The target is the Peptidase M15A C-terminal domain-containing protein.

Target sequence: MLITPHFTLDEMTVSQLAAREGFDNAPPLEARANLQLLCGALEQVRALFDAPIIISSGYRSERVNRLIGGASDSQHVQGLAADFTVIEVSPRETVRRISKSAVPFDQLILEFDRWVHLSVTRGTPRRQVLTMRKGSGYLAGLQ

Starting nanobody, numbered sequentially along the chain: QVQLQESGGGLVQAGGSLRLSCAASGNILSLYPNGWYRQAPGKEREFVAAINPLGATKYADSVKGRFTISRDNAKNTVYLQMNSLKPEDTAVYYCASDFGTYWGQGTQVTVSS

Folding the sequences together gives this model.
Amino acid sequence: MLITPHFTLDEMTVSQLAAREGFDNAPPLEARANLQLLCGALEQVRALFDAPIIISSGYRSERVNRLIGGASDSQHVQGLAADFTVIEVSPRETVRRISKSAVPFDQLILEFDRWVHLSVTRGTPRRQVLTMRKGSGYLAGLQ
Amino acid sequence: QVQLQESGGGLVQAGGSLRLSCAASGNILSLYPNGWYRQAPGKEREFVAAINPLGATKYADSVKGRFTISRDNAKNTVYLQMNSLKPEDTAVYYCASDFGTYWGQGTQVTVSS
């Protein structure tokens, strides 16, 4: 089921943990509606790079989020965040180009130099760019 | 020196299967083989499949449901399982590493009708 032209509900709700443990990761109606907003931003990312996006995590139920150690107020729980990489573009370059573009985002985070976290909001976006590193935690900007 | 080595190509009849593999030659642990591309004669190289550091995968529409990409992290090796092969899958298949920074020399896959 497509949410937007290049993103399906299945890929935005994928959880290897939920599948392995035998419970679902189905979004409630509000989170599903939020996935529409999120995938709209992701379509702009895809257009920016003219390349496919690999979604690692989108919506997380509260149970999935707890089991992987996510923050209780994570935007993934609301269907407002995705962790992803772009084919043939490093995560660092992905963050750099998105941060200088018109792509809407609330948070844009380079995670461990290995993937990108992008969130959106229905409110006023922070357009906050962060770098996450083991040991130091979150650092302001693209470090 | 850094080299990616593809293997597992060959001649197969339509409907058959092949498994490609790609590993870094030498003892280079920093390379990250993560994707497969292919190029048929007279055509541009096209994306086939990729896997990211979190294990998520992406496939070209033309191969979805037939091809599966996977990694063995201990061997730093990426695989492409190709099932239900068609003549239009005939191409040289290239392994890519580090988000397209490094490329292998390619392995020929030929699917006869």

All structures and changes in binding described here are predicted by computation rather than measured.

## Trial 1: L54E and F99G

The binder takes L54E in CDR2 and F99G in CDR3. The starting design has no reliable placement on the target, so neither old residue has contacts to report. The result is a predicted loss, and the start remains the running best. The variant cannot be placed either, leaving the loss unexplained.

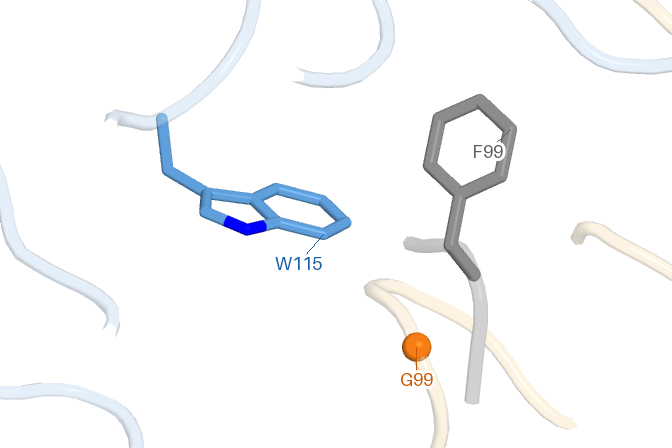
F99G near target Trp115, with the old binder laid onto the new pose; the old side chain is gray, the new one orange and target residues blue. Here and below, any dashes link polar atoms that lie close in one sampled model; some don't hold up in repeat predictions, and the text doesn't count them.

## Trial 2: L54A and F99Y

The same leucine and phenylalanine, with no assignable contacts, now undergo L54A and F99Y. This brings a predicted gain, and both are kept. The binder settles into a defined position, with Tyr99 against the target loop of Glu88, Val89, Ser90 and Pro91, and Ala54 grazing target Gln16 and Ser56. A ring with a hydroxyl plausibly suits that partly polar loop, though the two substitutions share the credit.

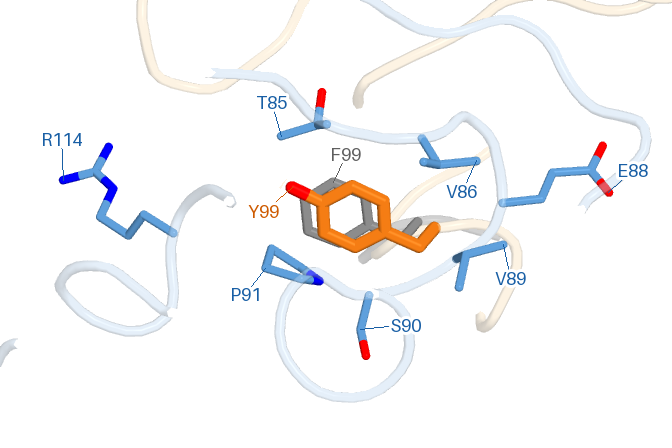
F99Y beside target Glu88, Val89, Ser90 and Pro91.

## Trial 3: N52V

N52V replaces a CDR2 asparagine that rests on target Ile54 and hydrogen-bonds to target Ser56. A predicted gain makes this the running best. Val52 keeps the Ile54 contact without the hydrogen bond, and binder Lys58 stops packing against target Pro52. A nonpolar partner for the isoleucine seems to be worth more than the contacts given up.

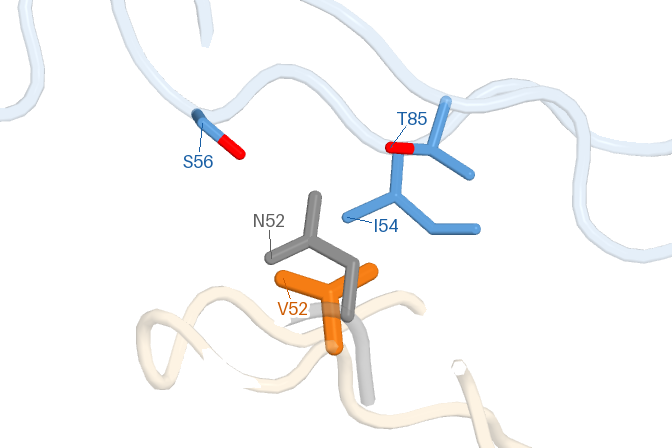
N52V with target Ile54, Ser56 and Thr85.

## Trial 4: V52I and Y99I

V52I lengthens the side chain on target Ile54, while Y99I replaces the ring lying along target Thr85 and Glu88 through Pro91. The predicted loss is large, and neither is kept. No dependable pose remains. Crowding at binder position 52, removal of the broad ring, or both could be responsible.

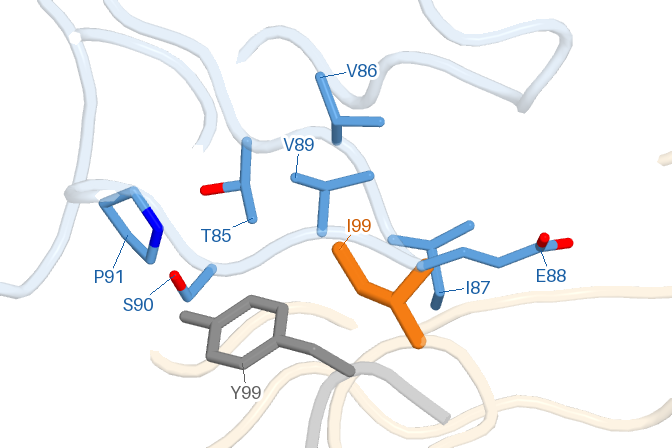
Y99I laid onto the earlier pose, near target Thr85 through Ser90.

## Trial 5: A54Y and Y99M

A54Y enlarges a residue that only brushes target Gln16, and Y99M changes the tyrosine on target Thr85 and the Glu88 loop. The pair is dropped after a large predicted loss. The binder's placement becomes uncertain, perhaps because flexible methionine is a poor substitute for a flat ring, or because the new tyrosine does not fit.

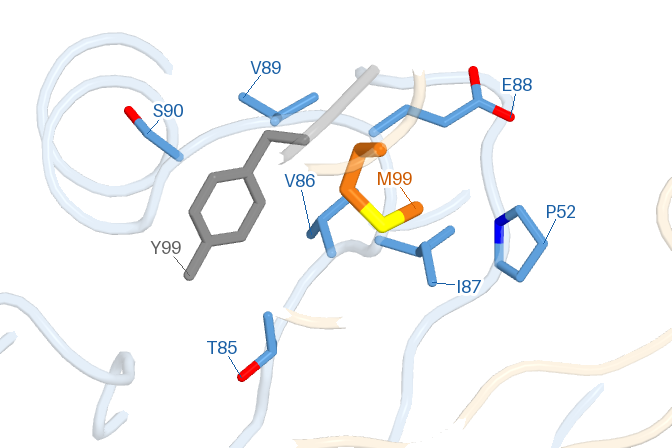
Y99M overlaid on the earlier pose, with target Pro52 and Thr85 through Ser90.

## Trial 6: G55D and Y99F

G55D puts an acid in place of a CDR2 glycine lightly touching target Gln16. Y99F removes just the hydroxyl from the ring on the target's Glu88 loop. Together they give a large predicted loss and are discarded, with no convincing pose left. The hydroxyl may matter, but aspartate could equally disturb a turn that relies on glycine's flexibility.

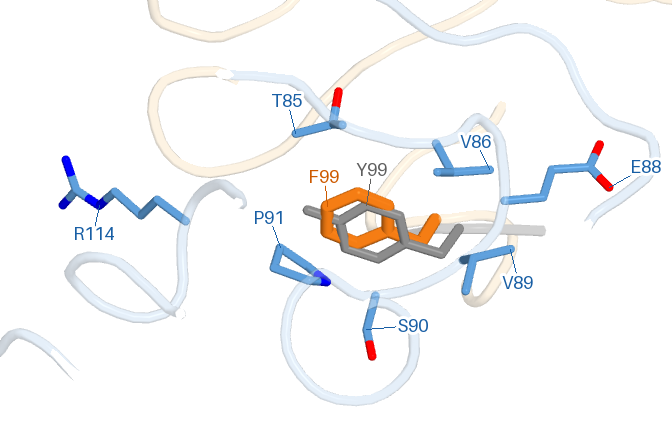
Y99F beside target Thr85, Glu88 through Pro91 and Arg114.

## Trial 7: K58W and Y99H

K58W replaces a CDR2 lysine that forms a salt bridge with target Glu11 and a hydrogen bond to the backbone of target His6. Y99H offers the target's Glu88 loop a smaller, more polar ring. A large predicted loss leaves the running best unchanged. The variant has no reliable position, and tryptophan's inability to form the salt bridge is one likely contributor.

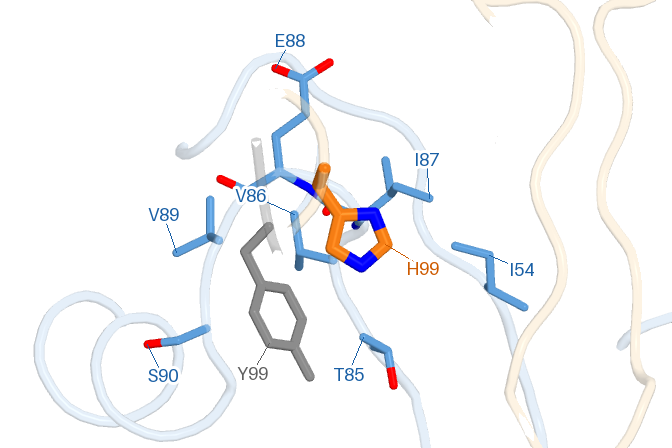
Y99H laid onto the earlier pose, near target Ile54 and Thr85 through Ser90.

## Trial 8: L31Y and Y99R

L31Y alters a CDR1 leucine that grazes target Arg114, and Y99R swaps the ring on the target's Glu88 loop for a long, positive side chain. The outcome is a large predicted loss, so both are set aside. With no trustworthy pose, nothing suggests that the arginine profits from the nearby glutamate, and the effect of Tyr31 cannot be separated out.

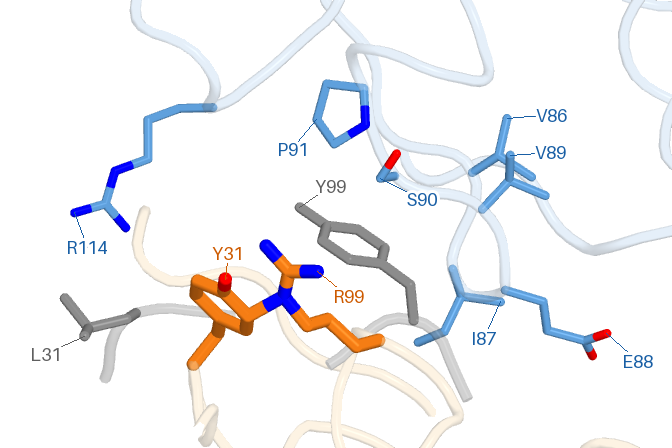
Y99R and L31Y on the earlier pose, with target Val86 through Pro91 and Arg114.

## Trial 9: A50L and G55T

In CDR2, A50L enlarges an alanine resting on target Ile87, and G55T adds a branched side chain where glycine skims target Gln16. This produces a large predicted loss, and neither carries forward. The pose is no longer well defined even with binder Tyr99 intact. Leucine may crowd Ile87, or threonine may strain the binder's loop.

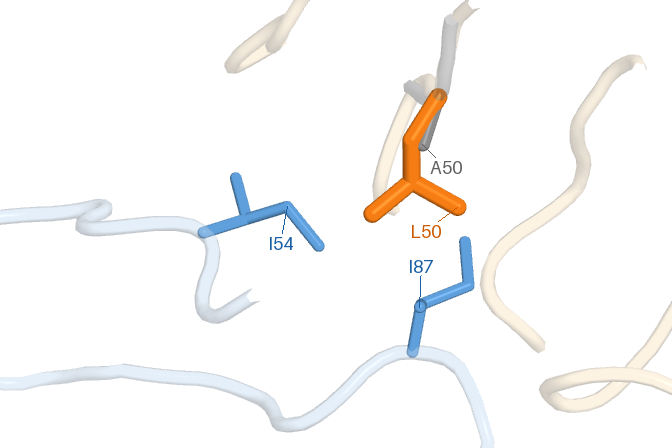
A50L overlaid on the earlier pose, beside target Ile54 and Ile87.

## Trial 10: A50G and A54E

A50G removes the methyl group lying against target Ile87, while A54E replaces the alanine at the edge of target Gln16. The predicted gain is large, and both enter the running best. Gly50 only brushes target Ile54 and Ile87, Glu54 lies against target Trp115, and binder Lys58 gains packing with target Ile54. Glycine may let CDR2 settle differently while glutamate reaches a new surface, but neither effect is isolated. Glu54 was also part of the loss in trial 1, so its value may depend on the rest of the binder.

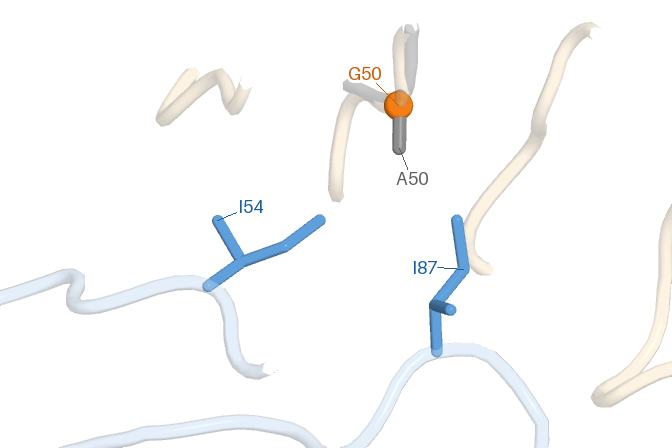
A50G with target Ile54 and Ile87.

## Trial 11: Y99T

Y99T alone replaces the tyrosine spanning target Glu88 through Pro91. It causes a large predicted loss, and tyrosine stays. The binder can no longer be placed with confidence, and here a single substitution is responsible. A hydroxyl on a short side chain apparently cannot stand in for the ring's reach and surface.

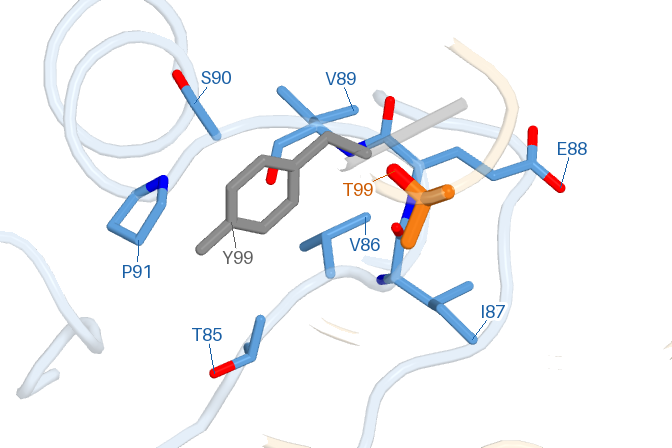
Y99T laid onto the earlier pose, along target Thr85 through Pro91.

## Trial 12: E54D

E54D keeps the negative charge but shortens the side chain on target Trp115 by one methylene. A large predicted loss follows, so glutamate is retained. The variant lacks a reliable pose. Charge alone seems insufficient, and the extra length probably helps glutamate lie against the indole ring.

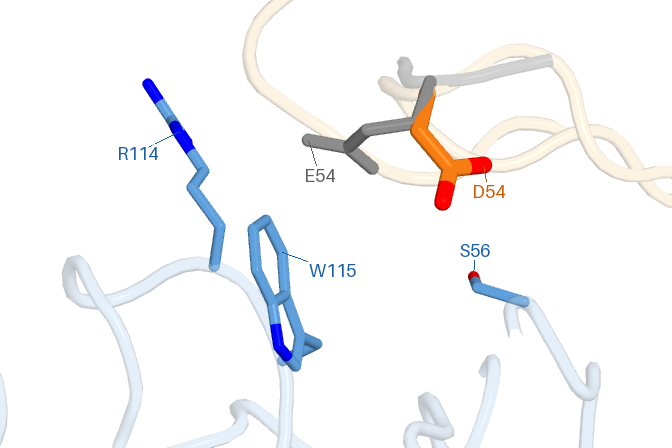
E54D on the earlier pose, near target Ser56, Arg114 and Trp115.

## Trial 13: I51S and Y99N

I51S changes a CDR2 isoleucine in marginal contact with target Ile54, and Y99N puts a small amide in place of the ring on the target's Glu88 loop. Both are rejected on a large predicted loss, with the placement unresolved. Asparagine probably covers too little of the loop, and serine may also weaken the nanobody's internal packing.

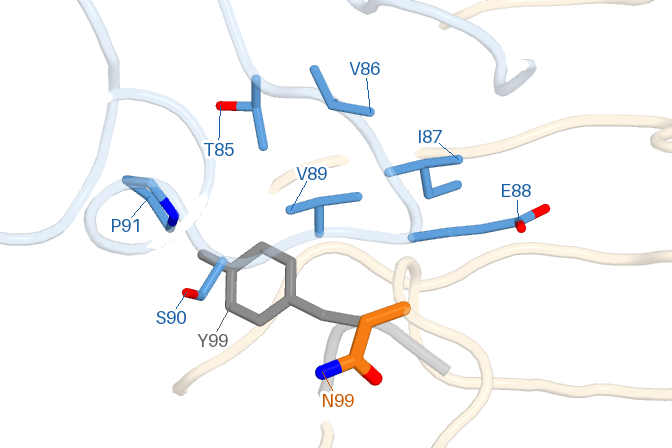
Y99N overlaid on the earlier pose, along target Thr85 through Pro91.

## Trial 14: N34M and G35M

N34M and G35M put methionines at two CDR1 positions that each lightly touch target Ile87. The design shows a predicted loss, and the running best stands. Met35 packs against Ile87, Met34 has no consistent target contact, and binder Ser30 gains a backbone hydrogen bond to target Arg114. These added contacts do not explain the loss.

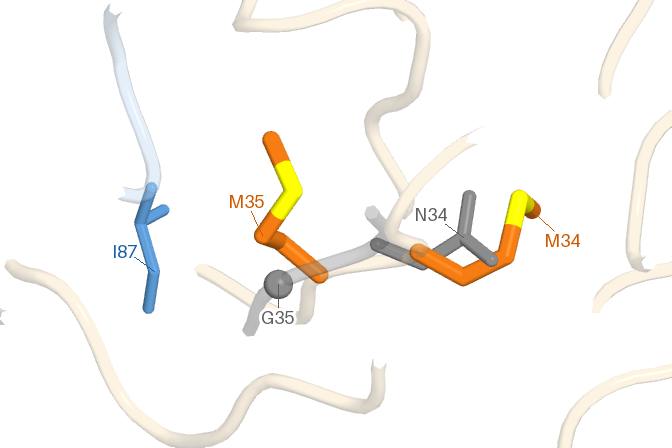
G35M and N34M with target Ile87.

## Trial 15: G35A and T101R

G35A adds a methyl group where glycine grazes target Ile87, and T101R changes a CDR3 residue with no persistent target contact. This yields a predicted gain, and both carry forward. Ala35 now sits against Ile87, while Arg101 still has no steady partner. Filling a small gap beside the isoleucine is a plausible reason, although an indirect effect of arginine cannot be excluded.

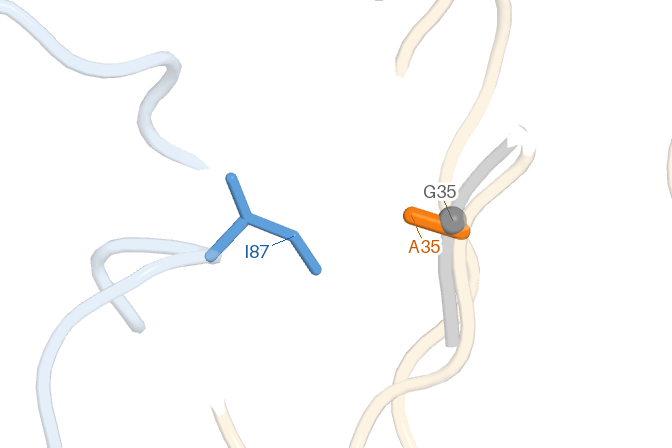
G35A beside target Ile87.

## Trial 16: I51L

I51L moves the branch point of a side chain that just reaches target Ile54. Predicted binding is essentially unchanged, and the running best keeps isoleucine. Leu51 makes the same faint contact, suggesting that either hydrophobic shape serves at this peripheral position.

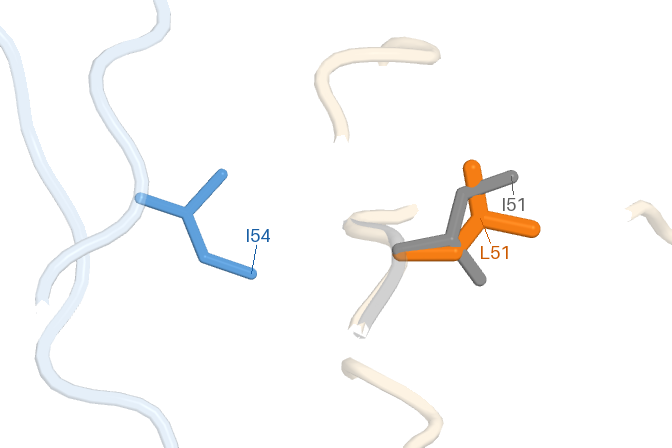
I51L next to target Ile54.

## Trial 17: T57K and K58Q

T57K adds a positive charge where threonine skims target Ile54. K58Q removes one from the neighboring position, which engages target His6, Glu11 and Ile54. The combination gives a large predicted loss and is not kept. No clear pose survives. Glutamine cannot form the Glu11 salt bridge, and a lysine one position earlier probably points the wrong way to restore it.

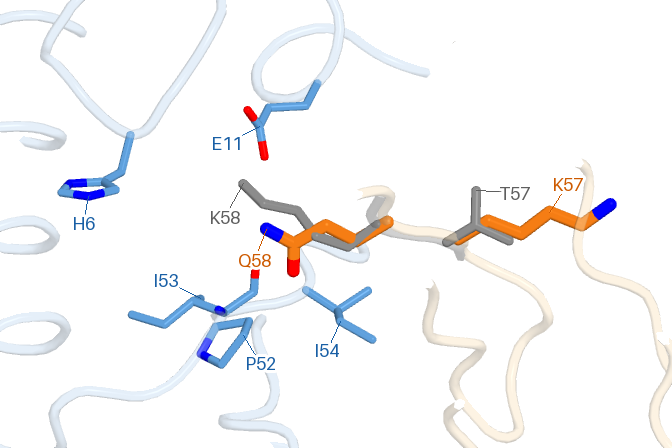
K58Q and T57K on the earlier pose, with target His6, Glu11 and Pro52 through Ile54.

## Trial 18: Y99R

Y99R, this time alone, replaces the tyrosine on target Thr85 and Glu88 through Pro91. The predicted loss is large, and tyrosine is retained. The variant has no dependable placement, which suggests that this loop is better served by an aromatic ring than by a charge complementary to Glu88.

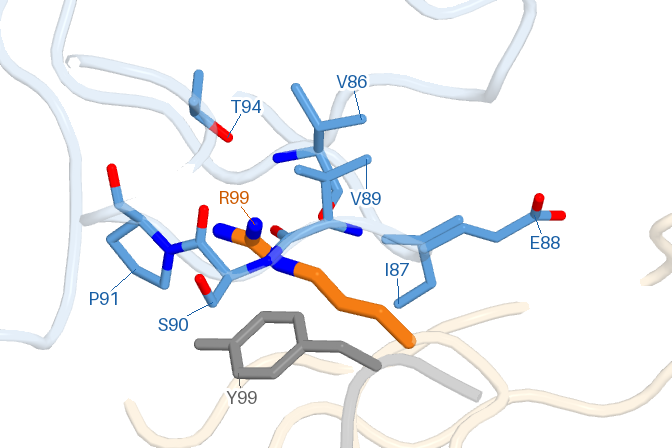
Y99R laid onto the earlier pose, near target Val86 through Pro91 and Thr94.

## The resulting design

The overall best comes from trial 15 and differs from the start by G35A, A50G, N52V, L54E, F99Y and T101R. It shows a large predicted gain over the starting nanobody and has a confidently modelled interface.

Final sequence: QVQLQESGGGLVQAGGSLRLSCAASGNILSLYPNAWYRQAPGKEREFVAGIVPEGATKYADSVKGRFTISRDNAKNTVYLQMNSLKPEDTAVYYCASDYGRYWGQGTQVTVSS

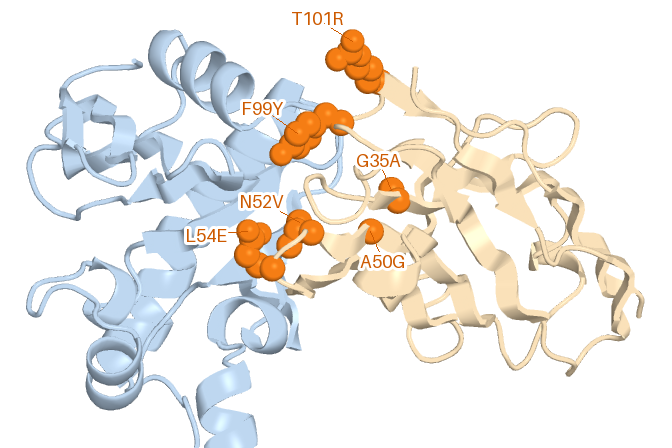
The whole final complex, with the target pale blue, the binder pale orange and side chains that differ from the start as orange spheres.

## What the predictions favor

The predictions favor compact nonpolar residues around target Ile54 and Ile87. Binder Pro33 and Ala35 meet Ile87, Val52 covers target Ile54 and Thr85, and Gly50 appears to leave room for both isoleucines. The binder's framework Phe47 adds packing against target Pro52 and Ile87, and its Ala56 rests on target Ser56.

Around that patch, they favor tyrosine at binder position 99, lying along target Thr85 and Glu88 through Pro91, with binder Tyr37 hydrogen-bonding to Glu88. Two long, charged binder residues complete the interface. Glu54 lies on target Trp115 and, in the final model, forms a salt bridge with target Arg114. Lys58 pairs with target Glu11 while also engaging the target's His6 backbone and Ile54.

The clearest things to avoid are shortening binder Glu54 to aspartate and replacing Tyr99 with threonine or arginine, each a large predicted loss on its own. Other replacements of Tyr99, removal of Lys58 or Gly55, leucine at position 50 and methionines at 34 and 35 also look unfavorable in the binder, though that evidence comes only from paired substitutions.